Student: What is the target, and where does the binder sit?

Tutor: It is a transcriptional regulator, or one domain of it, and the binder is a nanobody set against a largely helical surface. All structures and binding outcomes here come from computation, not measurement.

Student: Here is the target: MPGLAECQSLLRLLIARGDPKAIPLAKGAIDQYLNTAPACMRGRGLRVLQRDALDQHGTAVGVQRSFAETVDAYIVGKLAEE

And the starting nanobody, numbered sequentially rather than by an antibody scheme: QVQLQESGGGLVQPGGSLRLSCAASGDNFRKYAFGWYRQAPGHQRELVAVKLNGPPGFYTESVKGRFTISRDNARKMVYLQMNSLKPEDTAVYYCNAVDPKRVTFYSDEYDYWGQGTQVTVSS

Predicted starting complex, target first:
Amino acid sequence: MPGLAECQSLLRLLIARGDPKAIPLAKGAIDQYLNTAPACMRGRGLRVLQRDALDQHGTAVGVQRSFAETVDAYIVGKLAEE
Amino acid sequence: QVQLQESGGGLVQPGGSLRLSCAASGDNFRKYAFGWYRQAPGHQRELVAVKLNGPPGFYTESVKGRFTISRDNARKMVYLQMNSLKPEDTAVYYCNAVDPKRVTFYSDEYDYWGQGTQVTVSS
């Protein structure tokens, strides 16, 4: 799937760092993936990204957990639009 | 392990352009995610752009449409093309490399940084 692997890798990196100032870049990466993905694959790709964020949340602490929760909430909103 | 060296910084007028370069030496250039960060006096270092191996670069909102990150795997180079520069872009710019599969909250062992290059946007 175009751009999914790159978006996935970026979100993993950003969540691991946990810097709240990077949240707009994380949201922008999800938007960029959605703008380039085929319509029939958007929901599937979003669920892959969501699962990765939730997996990281399970081992995350403090600001990493908050970051992962923010990414999850954003993806939930995008899934509701699909 | 990778060593990073930035170049291309300087003084430029508002509206001008600069191209920053980051030369990487060491093994496994292709496995790294590369980023450009910047730090202005009195501010925390902030993420500006990230480039993985795939075609898209990713950008913070304040630079979208003006900055372009690219990488050349053959030459082991990372670039930041900065157009339409504004005084608020003034900062030291740092090249960063990280293995996305090894980044954890408890380890900075796989986080590599250059020494930075100054960009000053001023009339």

What happens to binding with G57T/Y106F/D111W?

Tutor: It is predicted to weaken. The binder's Gly57 backbone had hydrogen-bonded to target Gln32, Tyr106 had grazed target Val61, and Asp111 had formed a salt bridge with target Arg17. Tryptophan cannot supply that charge, but no reliable pose emerges to show the cause.

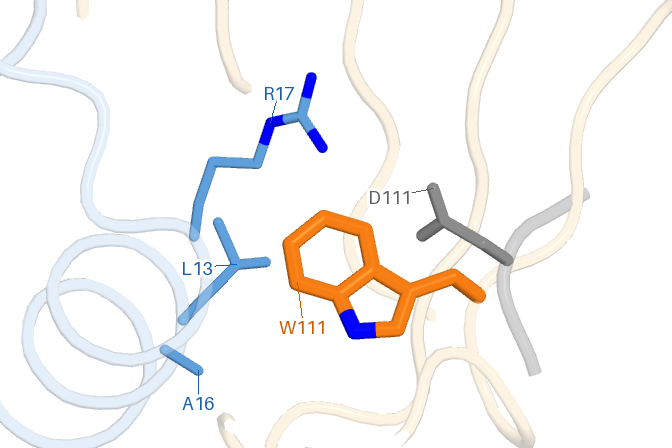
D111W near target Leu13, Ala16 and Arg17, with the old side chain gray, the new orange and target residues blue. Here and below, any dashes link polar atoms that lie close in one sampled model; the text counts only contacts that most of the models share.

Student: Does G57D/T104S help or harm?

Tutor: It harms predicted binding, again leaving no dependable pose. The binder's Thr104 only brushed target Gln64. Both mutants replace Gly57, so CDR2 may need glycine's flexibility there.

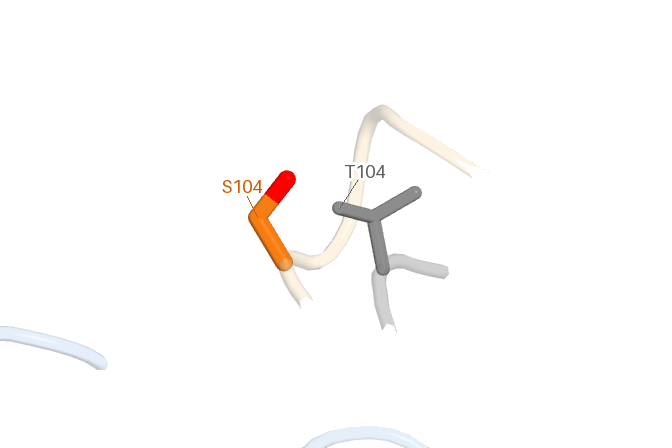
T104S, with no target residue close enough to draw.

Student: How does F58Y/F105L rank against the start?

Tutor: Above it in the predictions, becoming the best design so far. In CDR2, Tyr58 keeps phenylalanine's packing on target Leu10 and adds a hydrogen bond to target Glu6. In CDR3, Phe105 touched target Val61 and Gln64, whereas Leu105 reaches Ile15, Ala16, Gln56, Ala60 and Gln64. The binder's Tyr106 also gains a hydrogen bond to the target's Thr59 backbone. Either mutation could be responsible.

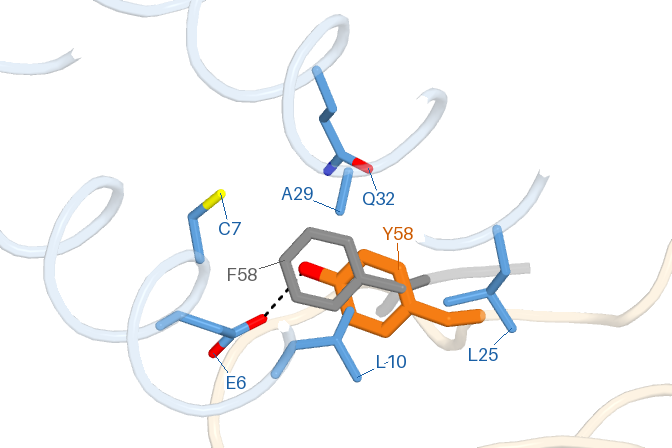
F58Y among target Glu6, Leu10, Leu25, Ala29 and Gln32.

Student: Does Y58F/P100V hold the target as well?

Tutor: No, it is predicted to hold less well. The binder's Phe58 still packs on target Leu10 and Leu25 but lacks the hydroxyl that bonded to Glu6. Val100 only skims target Ser9, where proline packed. Both losses may count.

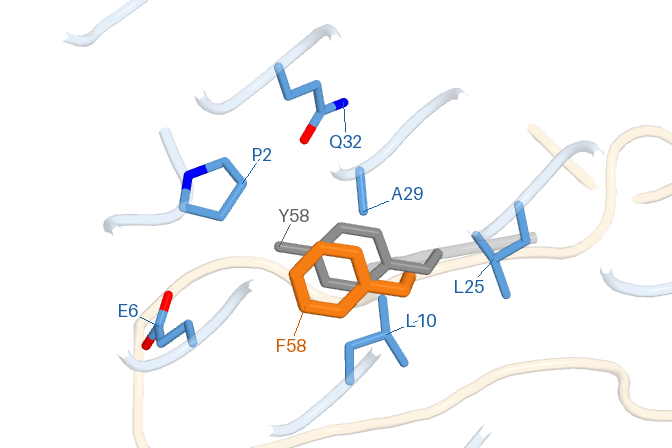
Y58F near target Pro2, Glu6, Leu10 and Leu25.

Student: Is P56T/V103I a weaker or stronger partner?

Tutor: Stronger, the model suggests, so it becomes the best design so far. The binder's Ile103 extends valine's contact with target Arg12 to Leu13 and Ala16. Thr56 gives up proline's packing on target Gln32 and lies loosely near Met1, Pro2 and Glu6. Extra burial or a freer loop might explain the gain.

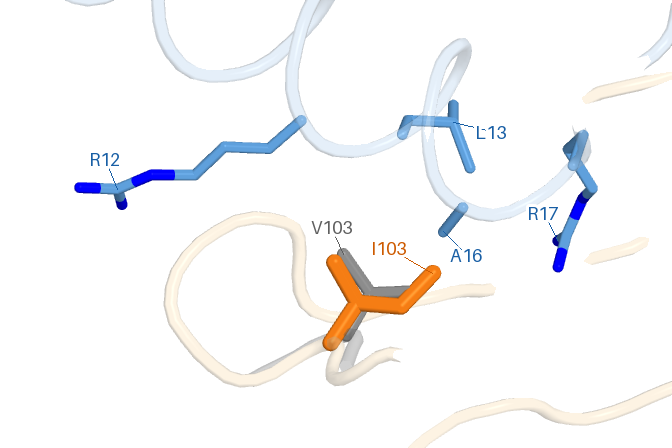
V103I beside target Arg12, Leu13 and Ala16.

Student: Should L52T/Y106F bind worse than the best design so far?

Tutor: Yes, far worse by prediction. The binder's Leu52 packed on target Glu6, Ser9 and Leu10, which the shorter threonine hardly reaches. Phe106 loses the hydrogen bond to target Thr59, and the binder's Gly54 loses its backbone bond to Glu6. Both loops seem to loosen.

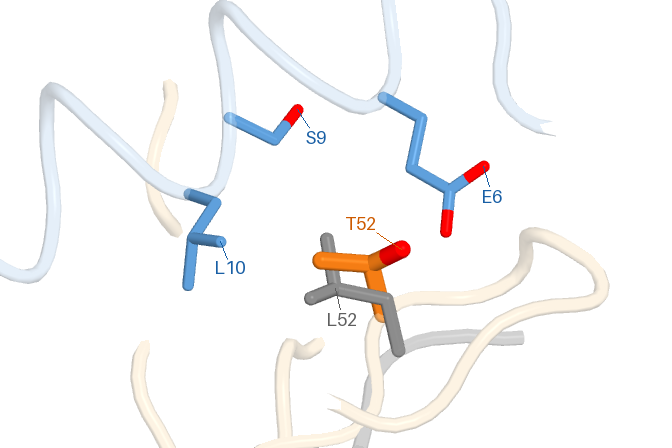
L52T facing target Glu6, Ser9 and Leu10.

Student: What happens with P55I/Y58G?

Tutor: Predicted binding gets much weaker. The binder's Ile55 gains a contact with target Pro2, but Gly58 gives up the hydrogen bond to target Glu6 and the packing on Leu10 and Leu25. Removing the ring probably uncovers that hydrophobic patch.

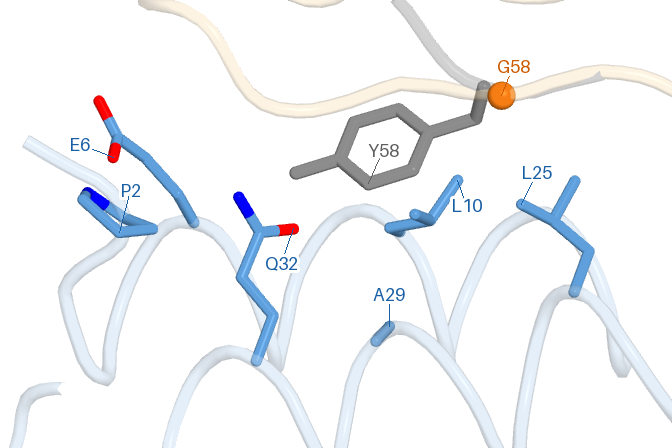
Y58G near target Glu6, Leu10 and Leu25.

Student: Does G54S/I103V/Y110D help or harm?

Tutor: It helps, computationally, and all three carry forward in the best design so far. The binder's Ser54 keeps the backbone bond to target Glu6 and adds one from its hydroxyl. Val103 retains target Arg12 and Leu13 but drops Ala16, and position 110 has no lasting contact before or after. The new bond is a plausible cause, though not isolated.

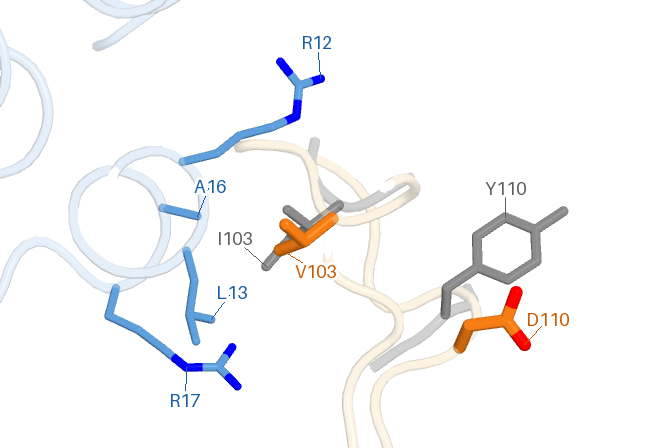
I103V and Y110D, with target Arg12, Leu13, Ala16 and Arg17.

Student: Where does L52Y/S54T rank?

Tutor: Far below the best design so far, with no trustworthy predicted pose. The binder's Leu52 packed on target Glu6 and Leu10, and Ser54 bonded to Glu6. A large ring and an added methyl may crowd that spot.

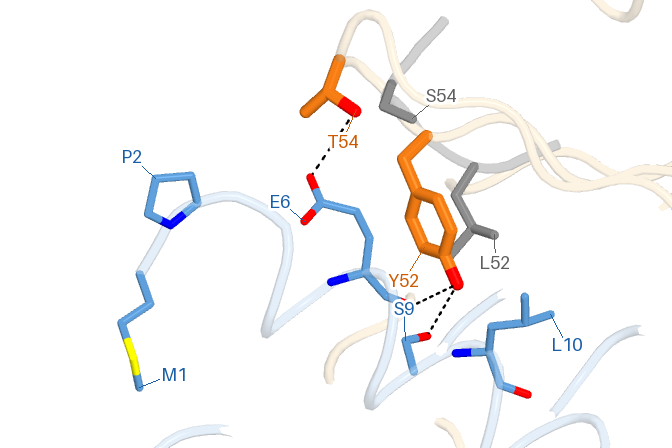
L52Y and S54T near target Pro2, Glu6, Ser9 and Leu10.

Student: Does T56P/Y58F/L105F hold on as well?

Tutor: No, its predicted hold is much weaker. The binder's Pro56 touches target Pro2 as threonine did, but Phe58 loses the Glu6 hydrogen bond. Phe105 retreats to target Val61 and Gln64, giving up Ile15, Ala16, Gln56 and Ala60. Those two losses are the likelier causes.

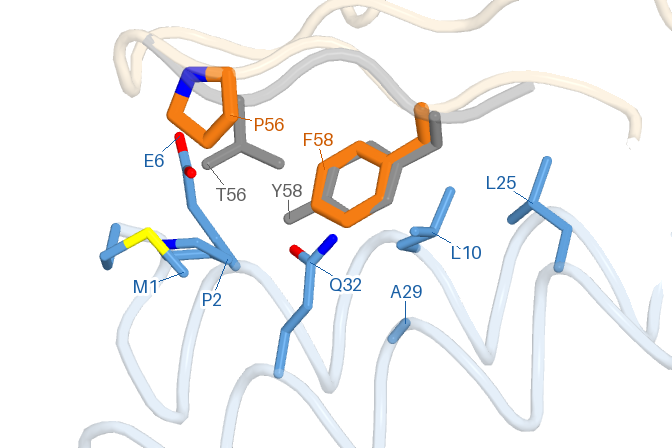
Y58F and T56P near target Pro2, Glu6, Leu10 and Leu25.

Student: Is L52N/D111R weaker or stronger?

Tutor: Much weaker, it appears from the model, which finds no convincing pose. The binder's Asn52 offers a polar amide where leucine covered target Leu10. Arg111 replaces the salt-bridge partner of target Arg17 with a like charge, which could repel it.

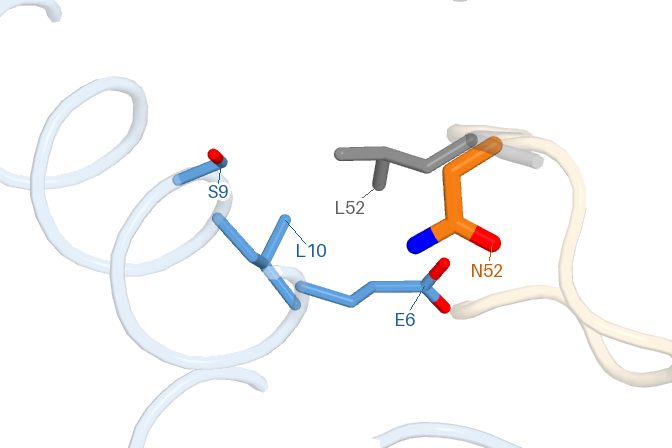
L52N laid onto the earlier design's pose, beside target Glu6, Ser9 and Leu10.

Student: Should S54N/Y106F bind worse?

Tutor: Yes, it is expected to be far worse. The binder's Asn54 keeps a hydrogen bond to target Glu6 but loses the backbone one, while Val50 and Leu52 slip off target Leu10. Phe106 still touches target Thr59 but has no hydroxyl to bond with it. Either change could weaken an anchor.

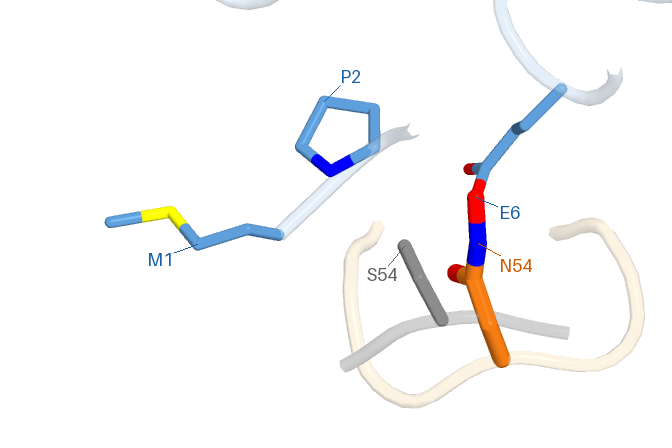
S54N near target Met1, Pro2 and Glu6.

Student: What happens with L105Y/D108E?

Tutor: Predicted binding is roughly unchanged, so neither is kept. The binder's Tyr105 loses target Ile15 and Gln56 but retains Ala16, Ala60 and Gln64 and bonds to the Thr59 backbone, perhaps an even trade. Neither acid at binder position 108 makes steady contact.

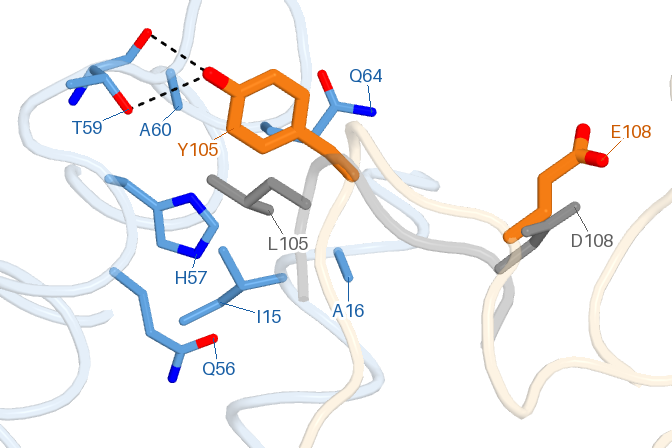
L105Y and D108E, with target Ile15, Ala16, Gln56, Thr59, Ala60 and Gln64.

Student: Does S54F/P100I/L105A help or harm?

Tutor: It harms predicted binding greatly. The binder's Phe54 rests on target Glu6 without serine's hydrogen bonds, and Ala105 reaches only target Ala60. Ile100 adds target Arg12 and Leu13 to its Ser9 contact, apparently too little to compensate.

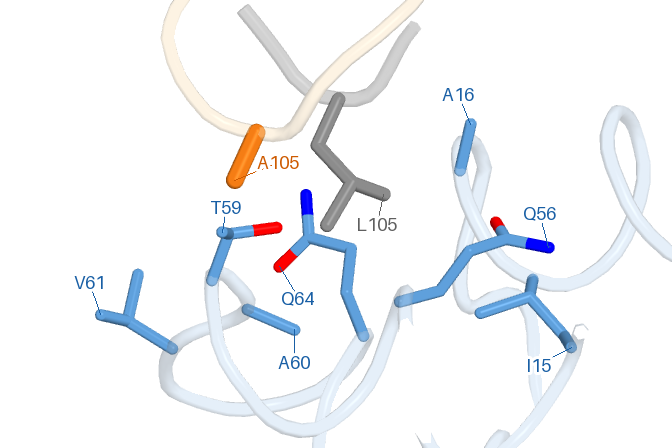
L105A among target Ile15, Ala16, Gln56, Ala60 and Gln64.

Student: How does L52I/Y58L/V98T rank?

Tutor: Far below the best design so far in the predictions, with no credible pose. The binder's Leu58 cannot replace tyrosine's bond to target Glu6, Ile52 reshapes a side chain that met target Leu10, and Thr98 brings polarity where valine packed on target Leu13. Their effects cannot be separated.

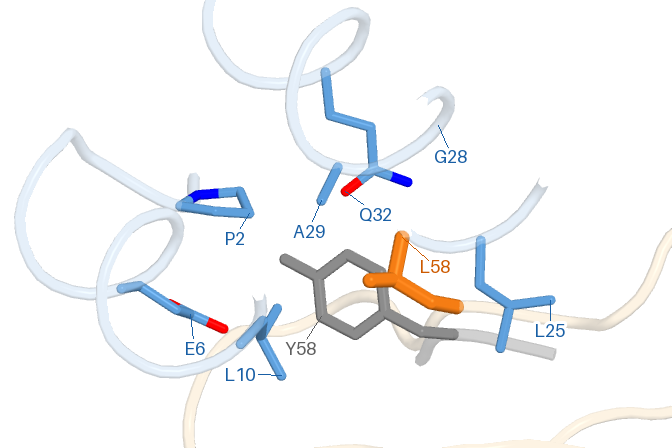
Y58L near target Glu6, Leu10 and Leu25.

Student: Does V50T/L52S still hold on as well?

Tutor: No, far less well by prediction, and its placement is uncertain. The binder's Val50 and Leu52 together covered target Leu10 and Leu13. Hydroxyl-bearing replacements probably suit that greasy surface poorly.

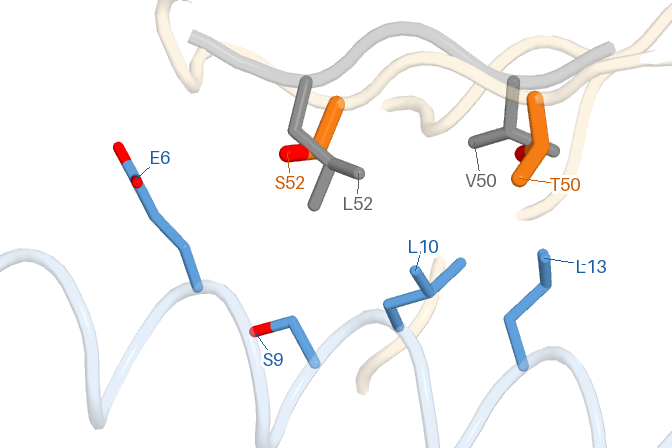
L52S and V50T facing target Glu6, Ser9, Leu10 and Leu13.

Student: Is P100Y/L105Y weaker or stronger?

Tutor: Weaker, the model indicates. The binder's Tyr100 touches target Ser9 as proline did. Tyr105 packs on target Ala16, Gln56 and Thr59 but loses Ile15, Ala60 and Gln64, and the binder's Glu46 loses its salt bridge to target Lys21. Since L105Y was tolerated earlier, suspicion falls on P100Y or the combination.

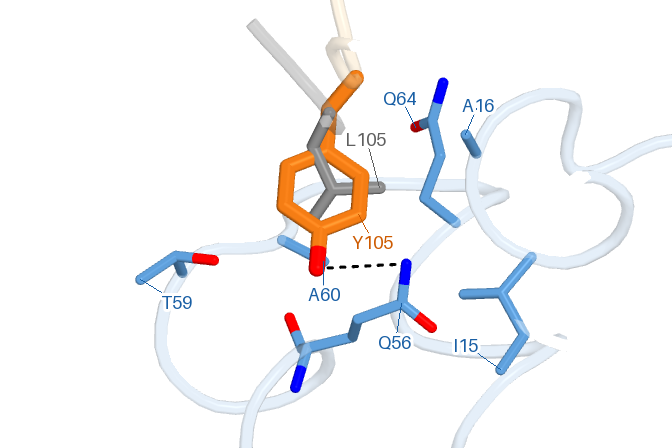
L105Y near target Ala16, Gln56, Thr59 and Ala60.

Student: Which design is best overall?

Tutor: The one carrying G54S/P56T/F58Y/F105L/Y110D. It is predicted to bind far better than the start, with moderate confidence in its interface: QVQLQESGGGLVQPGGSLRLSCAASGDNFRKYAFGWYRQAPGHQRELVAVKLNSPTGYYTESVKGRFTISRDNARKMVYLQMNSLKPEDTAVYYCNAVDPKRVTLYSDEDDYWGQGTQVTVSS

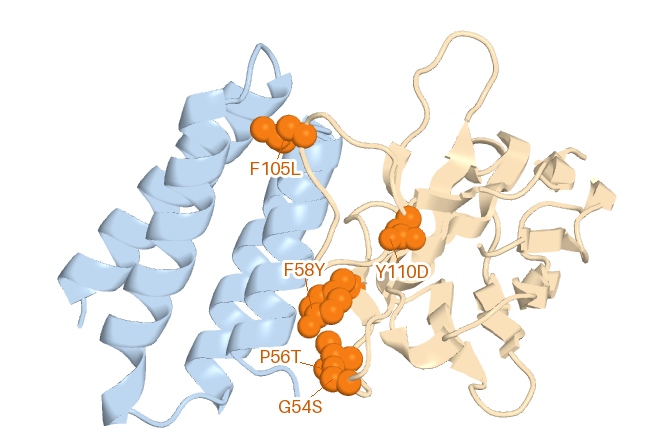
The final complex, target pale blue and binder pale orange, with side chains that differ from the start as orange spheres.

Student: What does this target want from a binder?

Tutor: The predictions favor hydrogen-bond donors around target Glu6, namely a small Ser54 and an aromatic Tyr58 on the binder. They favor hydrophobic cover for target Leu10 and Leu13 from the binder's Val50, Leu52, Val98 and Val103. In CDR3, they favor Leu105 reaching between target Ala16 and Ala60, though tyrosine can be tolerated, with Tyr106 bonding to the target's Thr59 backbone and an acidic Asp111 facing target Arg17.

They argue against replacing the binder's Leu52, Gly57 or Pro100, enlarging Ser54, removing the hydroxyl at 58 or 106, using alanine or phenylalanine at 105, or losing the negative charge at 111. Since every mutant combined mutations, each preference remains an inference.